# Interface replacements in a nanobody against a G39P N-terminal domain protein

The target is the replicative helicase inhibitor G39P N-terminal domain-containing protein.

Target sequence: MITRSDALDIMTAVIAAHPRTAPRWHDDPDAARATADIWAKMFNRHNLAAPDILEAVIVRAADTPQTAPEPGELVAAARQIRQDRASREQGDRDQRALHEAKIDRKIANFAGNFGMEIDGPIR

Starting nanobody, numbered sequentially along the chain: EVQLVESGGGLVQAGGSLRLFCAASGFPFIFSYMAWLRQAPGKRREWVADIDNNGRTRYADSVKDRFTISRDNAKNTVSLQMNSLKPEDTAIYFCARYYQAIDIRTAPEDAPEIYWGQGTQVTVSS

Computed backbone of the complex, before any changes:
Amino acid sequence: MITRSDALDIMTAVIAAHPRTAPRWHDDPDAARATADIWAKMFNRHNLAAPDILEAVIVRAADTPQTAPEPGELVAAARQIRQDRASREQGDRDQRALHEAKIDRKIANFAGNFGMEIDGPIR
Amino acid sequence: EVQLVESGGGLVQAGGSLRLFCAASGFPFIFSYMAWLRQAPGKRREWVADIDNNGRTRYADSVKDRFTISRDNAKNTVSLQMNSLKPEDTAIYFCARYYQAIDIRTAPEDAPEIYWGQGTQVTVSS
């Protein structure tokens, strides 16, 4: 879960990436804390992890350096980062499963060619 | 979890030098604001120096030109070079991690957004 502390880290990253356009949160620390609480709730609504949100800050700044992001832009970017990682991991699992199935077929073909009886599923 | 581990303290003669280190983990160090504070016996914790995420530094008047704060983002460390040490520099030195929204010079010690190490003792004998 995203804490106030995590949200303050994300806001600090936004300042570092957008020194001219980021909000002046240091001018009003109580408002900055309230903002961090709201950002944390927005991120937690989508079950986002802090590393993906921090990456979203970096990606957004590289693509659109002219203006600091609104928190909703970070939500959208972080969800895309999470989805892209999930797609890669599913693809990696599918490739391993296909490779293992290919090995299992070769073992079965070998055993059949020599008349061997294989007990249980070929793995 | 945020961890700050100070080292490098010890006993030194007046006029001597020490270098303190703070090893940091569990947070995005390159964006962090870091500080050194100290607490002498019977006194409140006092701000010594800080360094922002861009490497800009500030110093208490009492240590200016004698102490140098620096950071190594590759090693996740902050250090404090202390030269020309005086007996009044005797204290427990704490590494702190904080945010831009916090004025570390005036913030309460119990502010929940400030993270502290356990501290390292520096003793300067006359």
């Amino acid at each position: 879960m995203i804490t106030r502390s995590d949200a303050l880290d994300i806001m600090t990253a936004v300042i570092a990436a957008h020194p001219r356009t980021a909000p002046r949160w240091h001018d009003d620390p109580d408002a900055a804390r309230a903002t961090a609480d709201i950002w944390a709730k927005m991120f937690n609504r989508h079950n986002l992890a802090a590393p993906d949100i921090l990456e979203a800050v970096i990606v957004r700044a590289a693509d659109t350096p002219q203006t600091a992001p609104e928190p909703g832009e970070l939500v959208a970017a972080a969800r895309q980062i999470r989805q892209d990682r999930a797609s890669r991991e599913q693809g990696d699992r599918d490739q391993r499963a296909l490779h293992e199935a290919k090995i299992d077929r070769k073992i079965a073909n070998f055993a059949g060619n020599f008349g061997m009886e294989i007990d249980g599923p070929i793995r | 979890e945020v961890q700050l581990v100070e080292s490098g303290g010890g006993l030194v003669q007046a006029g001597g030098s020490l270098r303190l280190f703070c090893a940091a983990s569990g947070f995005p160090f390159i964006f962090s604001y870091m500080a050194w504070l100290r607490q002498a016996p019977g006194k409140r914790r006092e701000w010594v120096a800080d360094i922002d995420n861009n490497g800009r530094t500030r110093y208490a008047d009492s240590v200016k030109d004698r102490f140098t704060i620096s950071r190594d983002n590759a090693k996740n460390t902050v250090s404090l070079q202390m030269n020309s040490l005086k007996p009044e520099d005797t204290a427990i030195y704490f590494c702190a991690r904080y945010y831009q929204a916090i004025d570390i010079r005036t913030a309460p010690e119990d502010a929940p957004e400030i993270y502290w190490g356990q501290g390292t003792q520096v003793t300067v004998s006359s």

All structures and effects here come from computing and comparing models of the complex, not from measurement.

## F31L/Y99H/Q100P

The mutant F31L/Y99H/Q100P ranks far lower than the starting design, which serves as the first reference. In that design, F31 of CDR1 rests against target A13 and L54. In CDR3, Y99 hydrogen-bonds to target S5 and lies along L8 and D9, while Q100 meets target I15 and hydrogen-bonds to H26. The mutant cannot be placed reliably on the target, and no single replacement can be blamed.

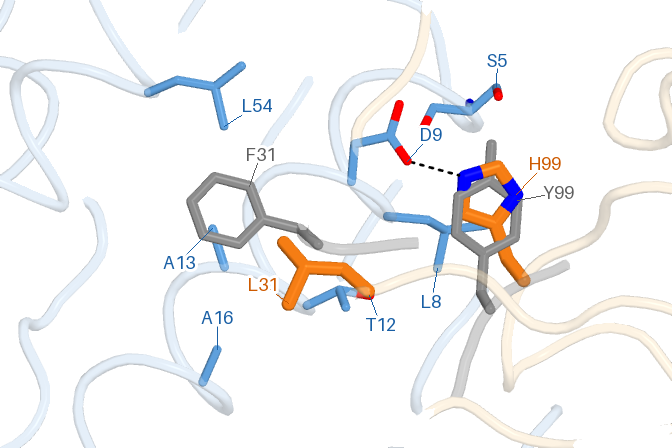
Y99H and F31L near target S5, D9, A13 and L54, with old side chains gray, new ones orange and target residues blue. These views use one predicted model apiece and draw its polar contacts as dashes; a bond that most other predictions lack is treated as absent in the text.

## Y99I/Y115L

Y99I/Y115L is predicted to be strongly deleterious. Both tyrosines hydrogen-bond to target S5 in the reference, which aliphatic side chains cannot do. The mutant has no dependable binding geometry, so the cost could lie in losing the rings as well as their hydroxyls.

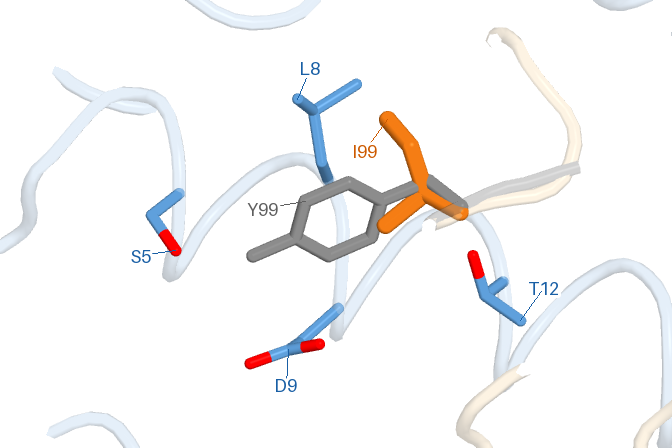
Y99I, overlaid on the reference pose, beside target S5, L8, D9 and T12.

## F31N

On its own, F31N ranks far lower and leaves the nanobody's placement uncertain. A small polar amide replaces the ring that covers target A13 and L54, suggesting that this nonpolar patch needs a hydrophobic partner.

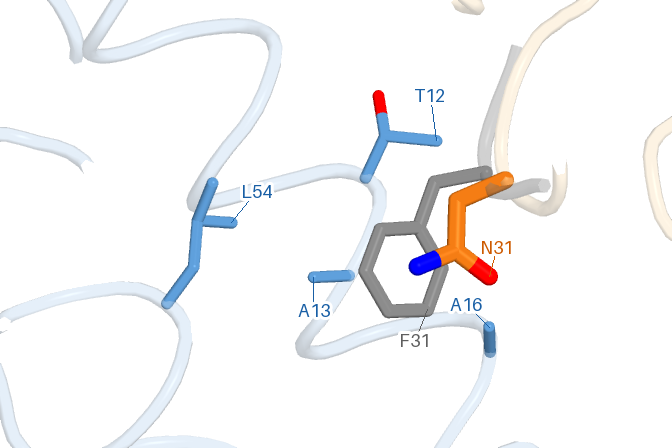
F31N, overlaid on the reference pose, near target T12, A13, A16 and L54.

## R97N/E113D

R97N/E113D is predicted to be very harmful. In the reference, CDR3 forms salt bridges from R97 to target D9 and from E113 to target R4 and R33. Asparagine removes the positive charge, whereas aspartate keeps the negative one on a shorter arm. The lost charge is the likelier cause, although there is no reliable model of the mutant complex to confirm it.

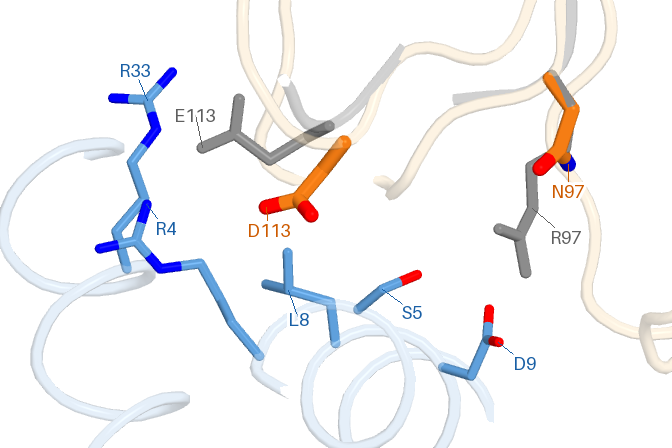
E113D and R97N, overlaid on the reference pose, with target R4, D9 and R33.

## A101F/E113D

A101F/E113D ranks higher and becomes the reference. Where A101 only grazes the target, F101 settles against target L8, H26, P29, A32 and R33, plausibly filling unused space. D113 keeps the salt bridges to target R4 and R33, so the shorter acid is tolerated here.

The backbone of binder P112 also gains a hydrogen bond to target R33, and Y99 gains one to target D9. Meanwhile, Q100 loses its bond to target H26, and Y33 draws away from target T12. The new ring is a likely source of the improvement, but this mutant does not isolate it.

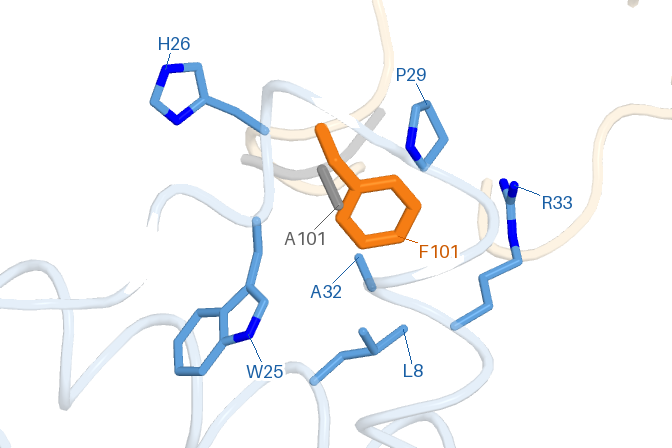
A101F among target L8, W25, H26, P29, A32 and R33.

## F31L/Y33N/Q100P/P112E

The combination F31L/Y33N/Q100P/P112E ranks far below the new reference. There, F31 touches target A13 and A16, Y33 skims target T12, Q100 leans on target H26, and P112 holds target R33. Adding one proline and removing another could reshape CDR3, but the mutant's placement is too uncertain to show this.

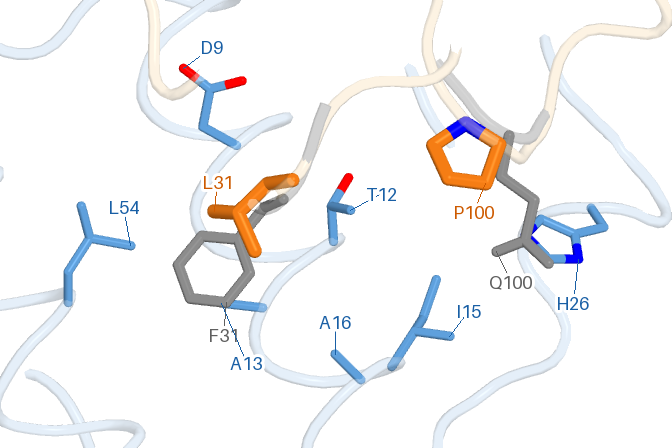
F31L and Q100P with target A13, I15, A16 and H26.

## F31W/Y99F/F101T

F31W/Y99F/F101T is predicted to be highly deleterious and yields no trustworthy complex. Y99F removes the hydroxyl that bonds to target S5 and D9, and F31W adds bulk beside target A13 and A16. Threonine at 101 is probably too short to span target L8, P29 and A32 as phenylalanine does, though the effects cannot be separated.

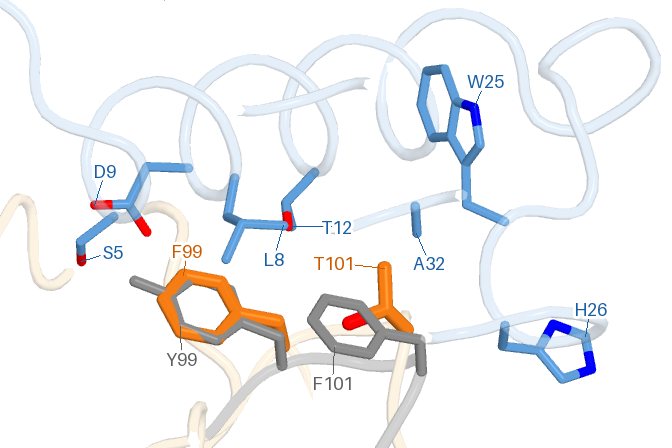
F101T and Y99F near target S5, L8, D9, H26 and A32.

## F27I/F31W/R97K

Predicted to be beneficial, F27I/F31W/R97K is carried forward as the reference. W31 retains target A13 and A16 and extends to I58, while K97 preserves the salt bridge to target D9. I27 has no persistent contact, where F27 brushes target D9, and binder Y33 returns to target T12. Wider hydrophobic coverage may help, but the gain belongs to the set.

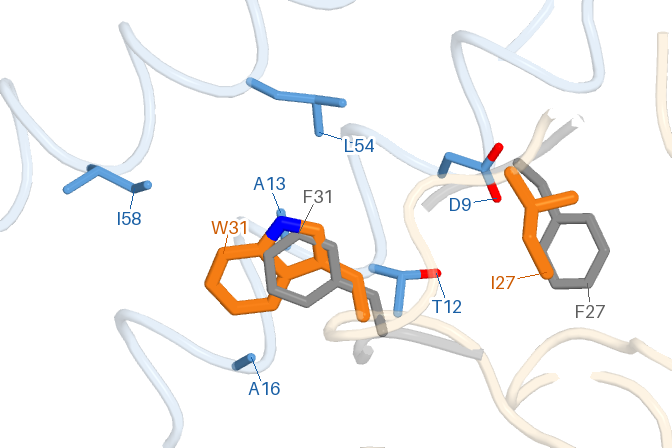
F31W and F27I with target D9, A13, A16, L54 and I58.

## P28I/K97Y/Y115Q

P28I/K97Y/Y115Q ranks much lower, with no well-defined binding arrangement. It gives up the salt bridge from K97 to target D9, the proline that sits against target D9 and L54, and the tyrosine that bonds to target S5. Any of these losses could matter.

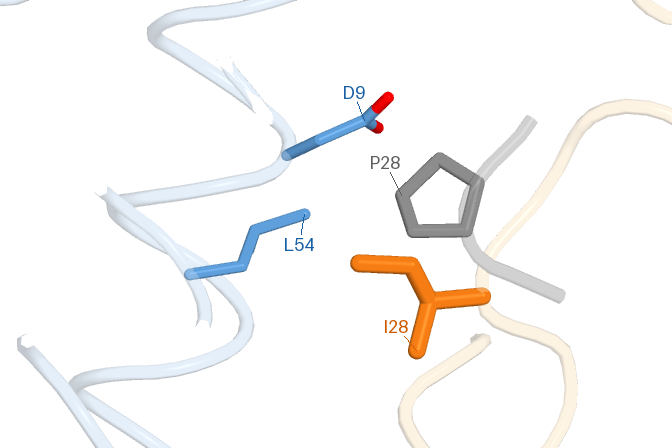
P28I beside target D9 and L54.

## Y99N/F101H/P112A/D113N

The prediction for Y99N/F101H/P112A/D113N is strongly harmful. The reference rings at 99 and 101, both against target L8, give way to smaller, more polar groups. The charge that pairs with target R4 and R33 disappears, as does the proline ring beside R33. Packing and charge pairing probably both suffer, but the mutant's contacts cannot be assigned with confidence.

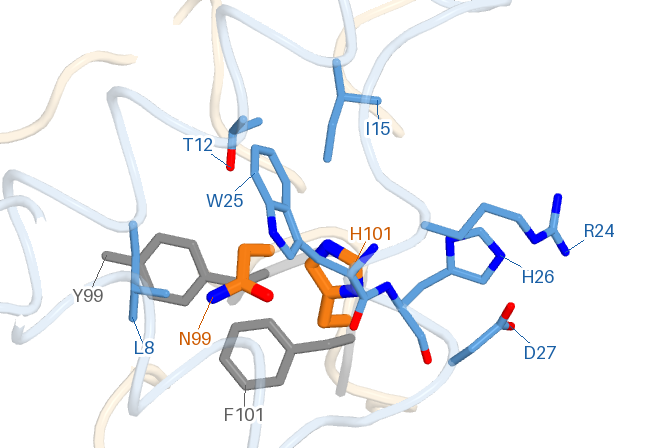
F101H and Y99N, overlaid on the reference pose, near target L8, T12, W25 and H26.

## K97R

The single replacement K97R ranks far lower. Either side chain forms the salt bridge to target D9, and the only contact lost is between binder W31 and target A16. The contacts do not explain so large a drop.

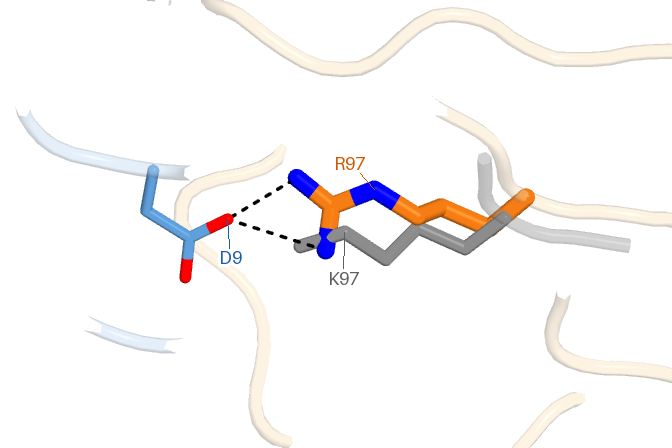
K97R opposite target D9.

## W31L

W31L is predicted to be neutral, and the reference keeps tryptophan. Leucine holds target A13 but falls short of A16 and I58. Binder Y33 and Q100 part from target T12 and I15, respectively, while Y115 closes against target S5. A smaller hydrophobic residue appears sufficient at 31.

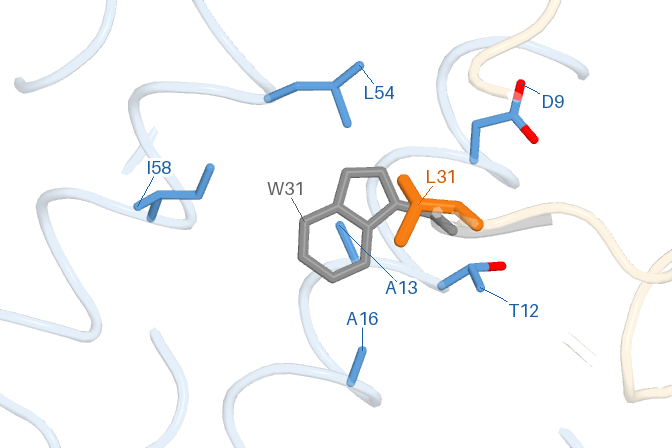
W31L near target T12, A13, A16 and I58.

## W31L/K97R/Y99F/F101M

W31L/K97R/Y99F/F101M ranks higher, and all four replacements enter the reference. L31 lies against target T12 and A13, and R97 pairs with target D9. F99 gives up the tyrosine's hydrogen bonds but fits against target S5, L8 and D9, while flexible M101 reaches the same target residues as F101.

Taken singly, W31L is predicted to be neutral and K97R very harmful. The gain therefore probably comes from 99 or 101, or from the way the replacements fit together.

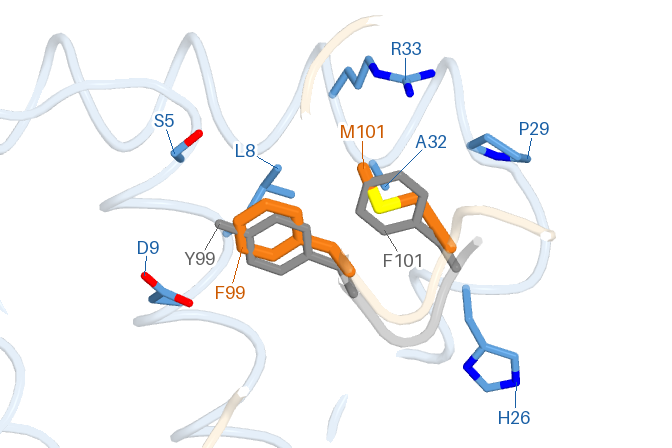
F101M and Y99F with target S5, L8, D9, H26, P29 and R33.

## F99H/M101F/D110E

F99H/M101F/D110E is predicted to be strongly deleterious. H99 keeps the packing of F99 and adds hydrogen bonds to target S5 and D9. F101 shifts toward target I15 and W25, leaving P29 and R33, and neither acid at 110 makes lasting contact. The shifted ring or the cost of burying a polar histidine may outweigh the added bonds.

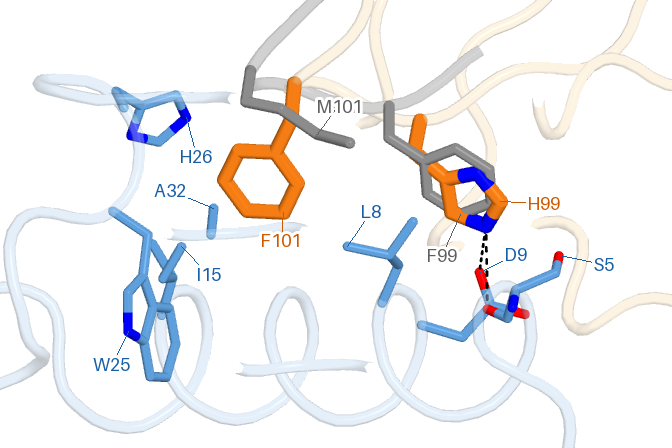
M101F and F99H among target S5, L8, D9, I15, W25 and H26.

## F99L/M101V/P112D/Y115N

With F99L/M101V/P112D/Y115N, the design ranks far lower and has no reliable position on the target. The aromatic rings against target S5 are gone, along with the proline beside target R33. Valine at 101, like threonine earlier, may be too short to fill the space between target L8, P29 and A32.

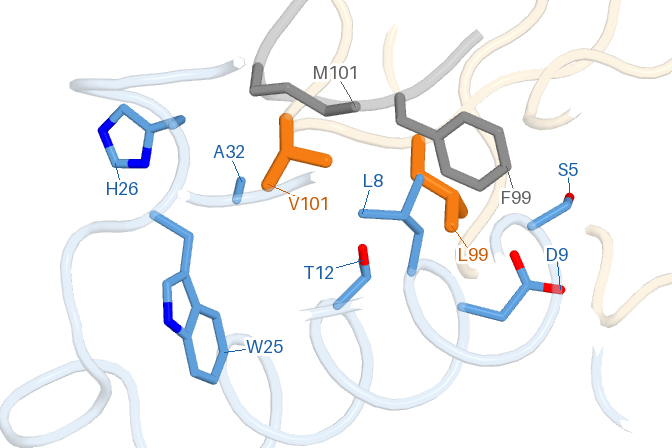
M101V and F99L near target S5, L8, D9, H26 and A32.

## I27F

I27F is predicted to be helpful and joins the reference. Isoleucine makes no consistent contact, and phenylalanine only brushes target D9, so the contacts hardly account for the gain. The ring may instead support the shape of CDR1.

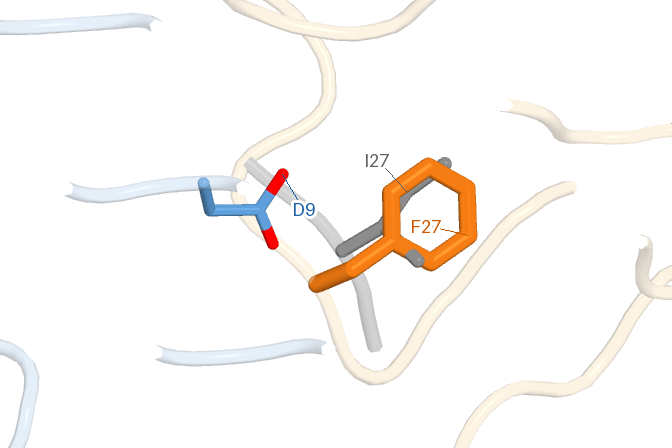
I27F beside target D9.

## Y115F

Y115F is predicted to be harmless, ranking about level with the reference, which keeps tyrosine. Phenylalanine loses the hydrogen bond to target S5 but still rests against that residue. The hydroxyl thus seems to contribute little.

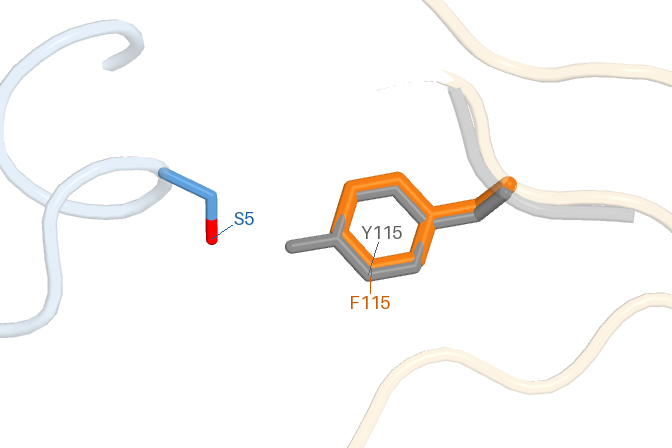
Y115F next to target S5.

## What the target asks of a binder

The best design is the reference reached with I27F. It differs from the start by F31L/Y99F/A101M/E113D, ranks far higher, and has a confidently predicted interface.

Final sequence: EVQLVESGGGLVQAGGSLRLFCAASGFPFILSYMAWLRQAPGKRREWVADIDNNGRTRYADSVKDRFTISRDNAKNTVSLQMNSLKPEDTAIYFCARYFQMIDIRTAPEDAPDIYWGQGTQVTVSS

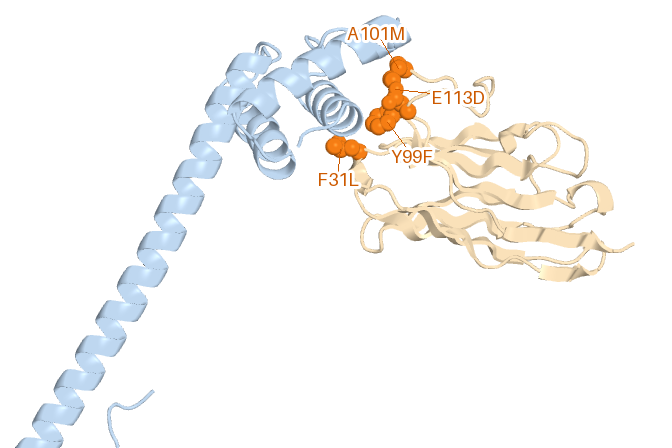
The final complex, with the target pale blue, the nanobody pale orange and side chains that differ from the start as orange spheres.

The predictions favor hydrophobic packing against the target's helices, supported by salt bridges. In CDR3, they favor a large nonpolar residue at 101, methionine or phenylalanine, reaching target L8, H26, P29, A32 and R33. Phenylalanine or tyrosine suits 99 and 115 near target S5, and the hydroxyls appear dispensable. The better designs keep an acid at 113 for target R4 and R33 and a positive charge at 97 for target D9, although the choice of lysine or arginine can matter greatly and needs checking in each background.

In CDR1, the predictions favor phenylalanine over isoleucine at 27 and accept leucine, phenylalanine or tryptophan at 31, over target A13. Binder P28, Q100 and P112 also contact the target, and every mutant that replaces them ranks far lower, though always with other changes present.

The clearest thing to avoid is a small polar residue such as asparagine at 31. On the weaker evidence of combined replacements, the predictions also disfavor losing the charge at 97 or 113, placing histidine, asparagine or an aliphatic residue at 99, and shortening 101 to threonine or valine.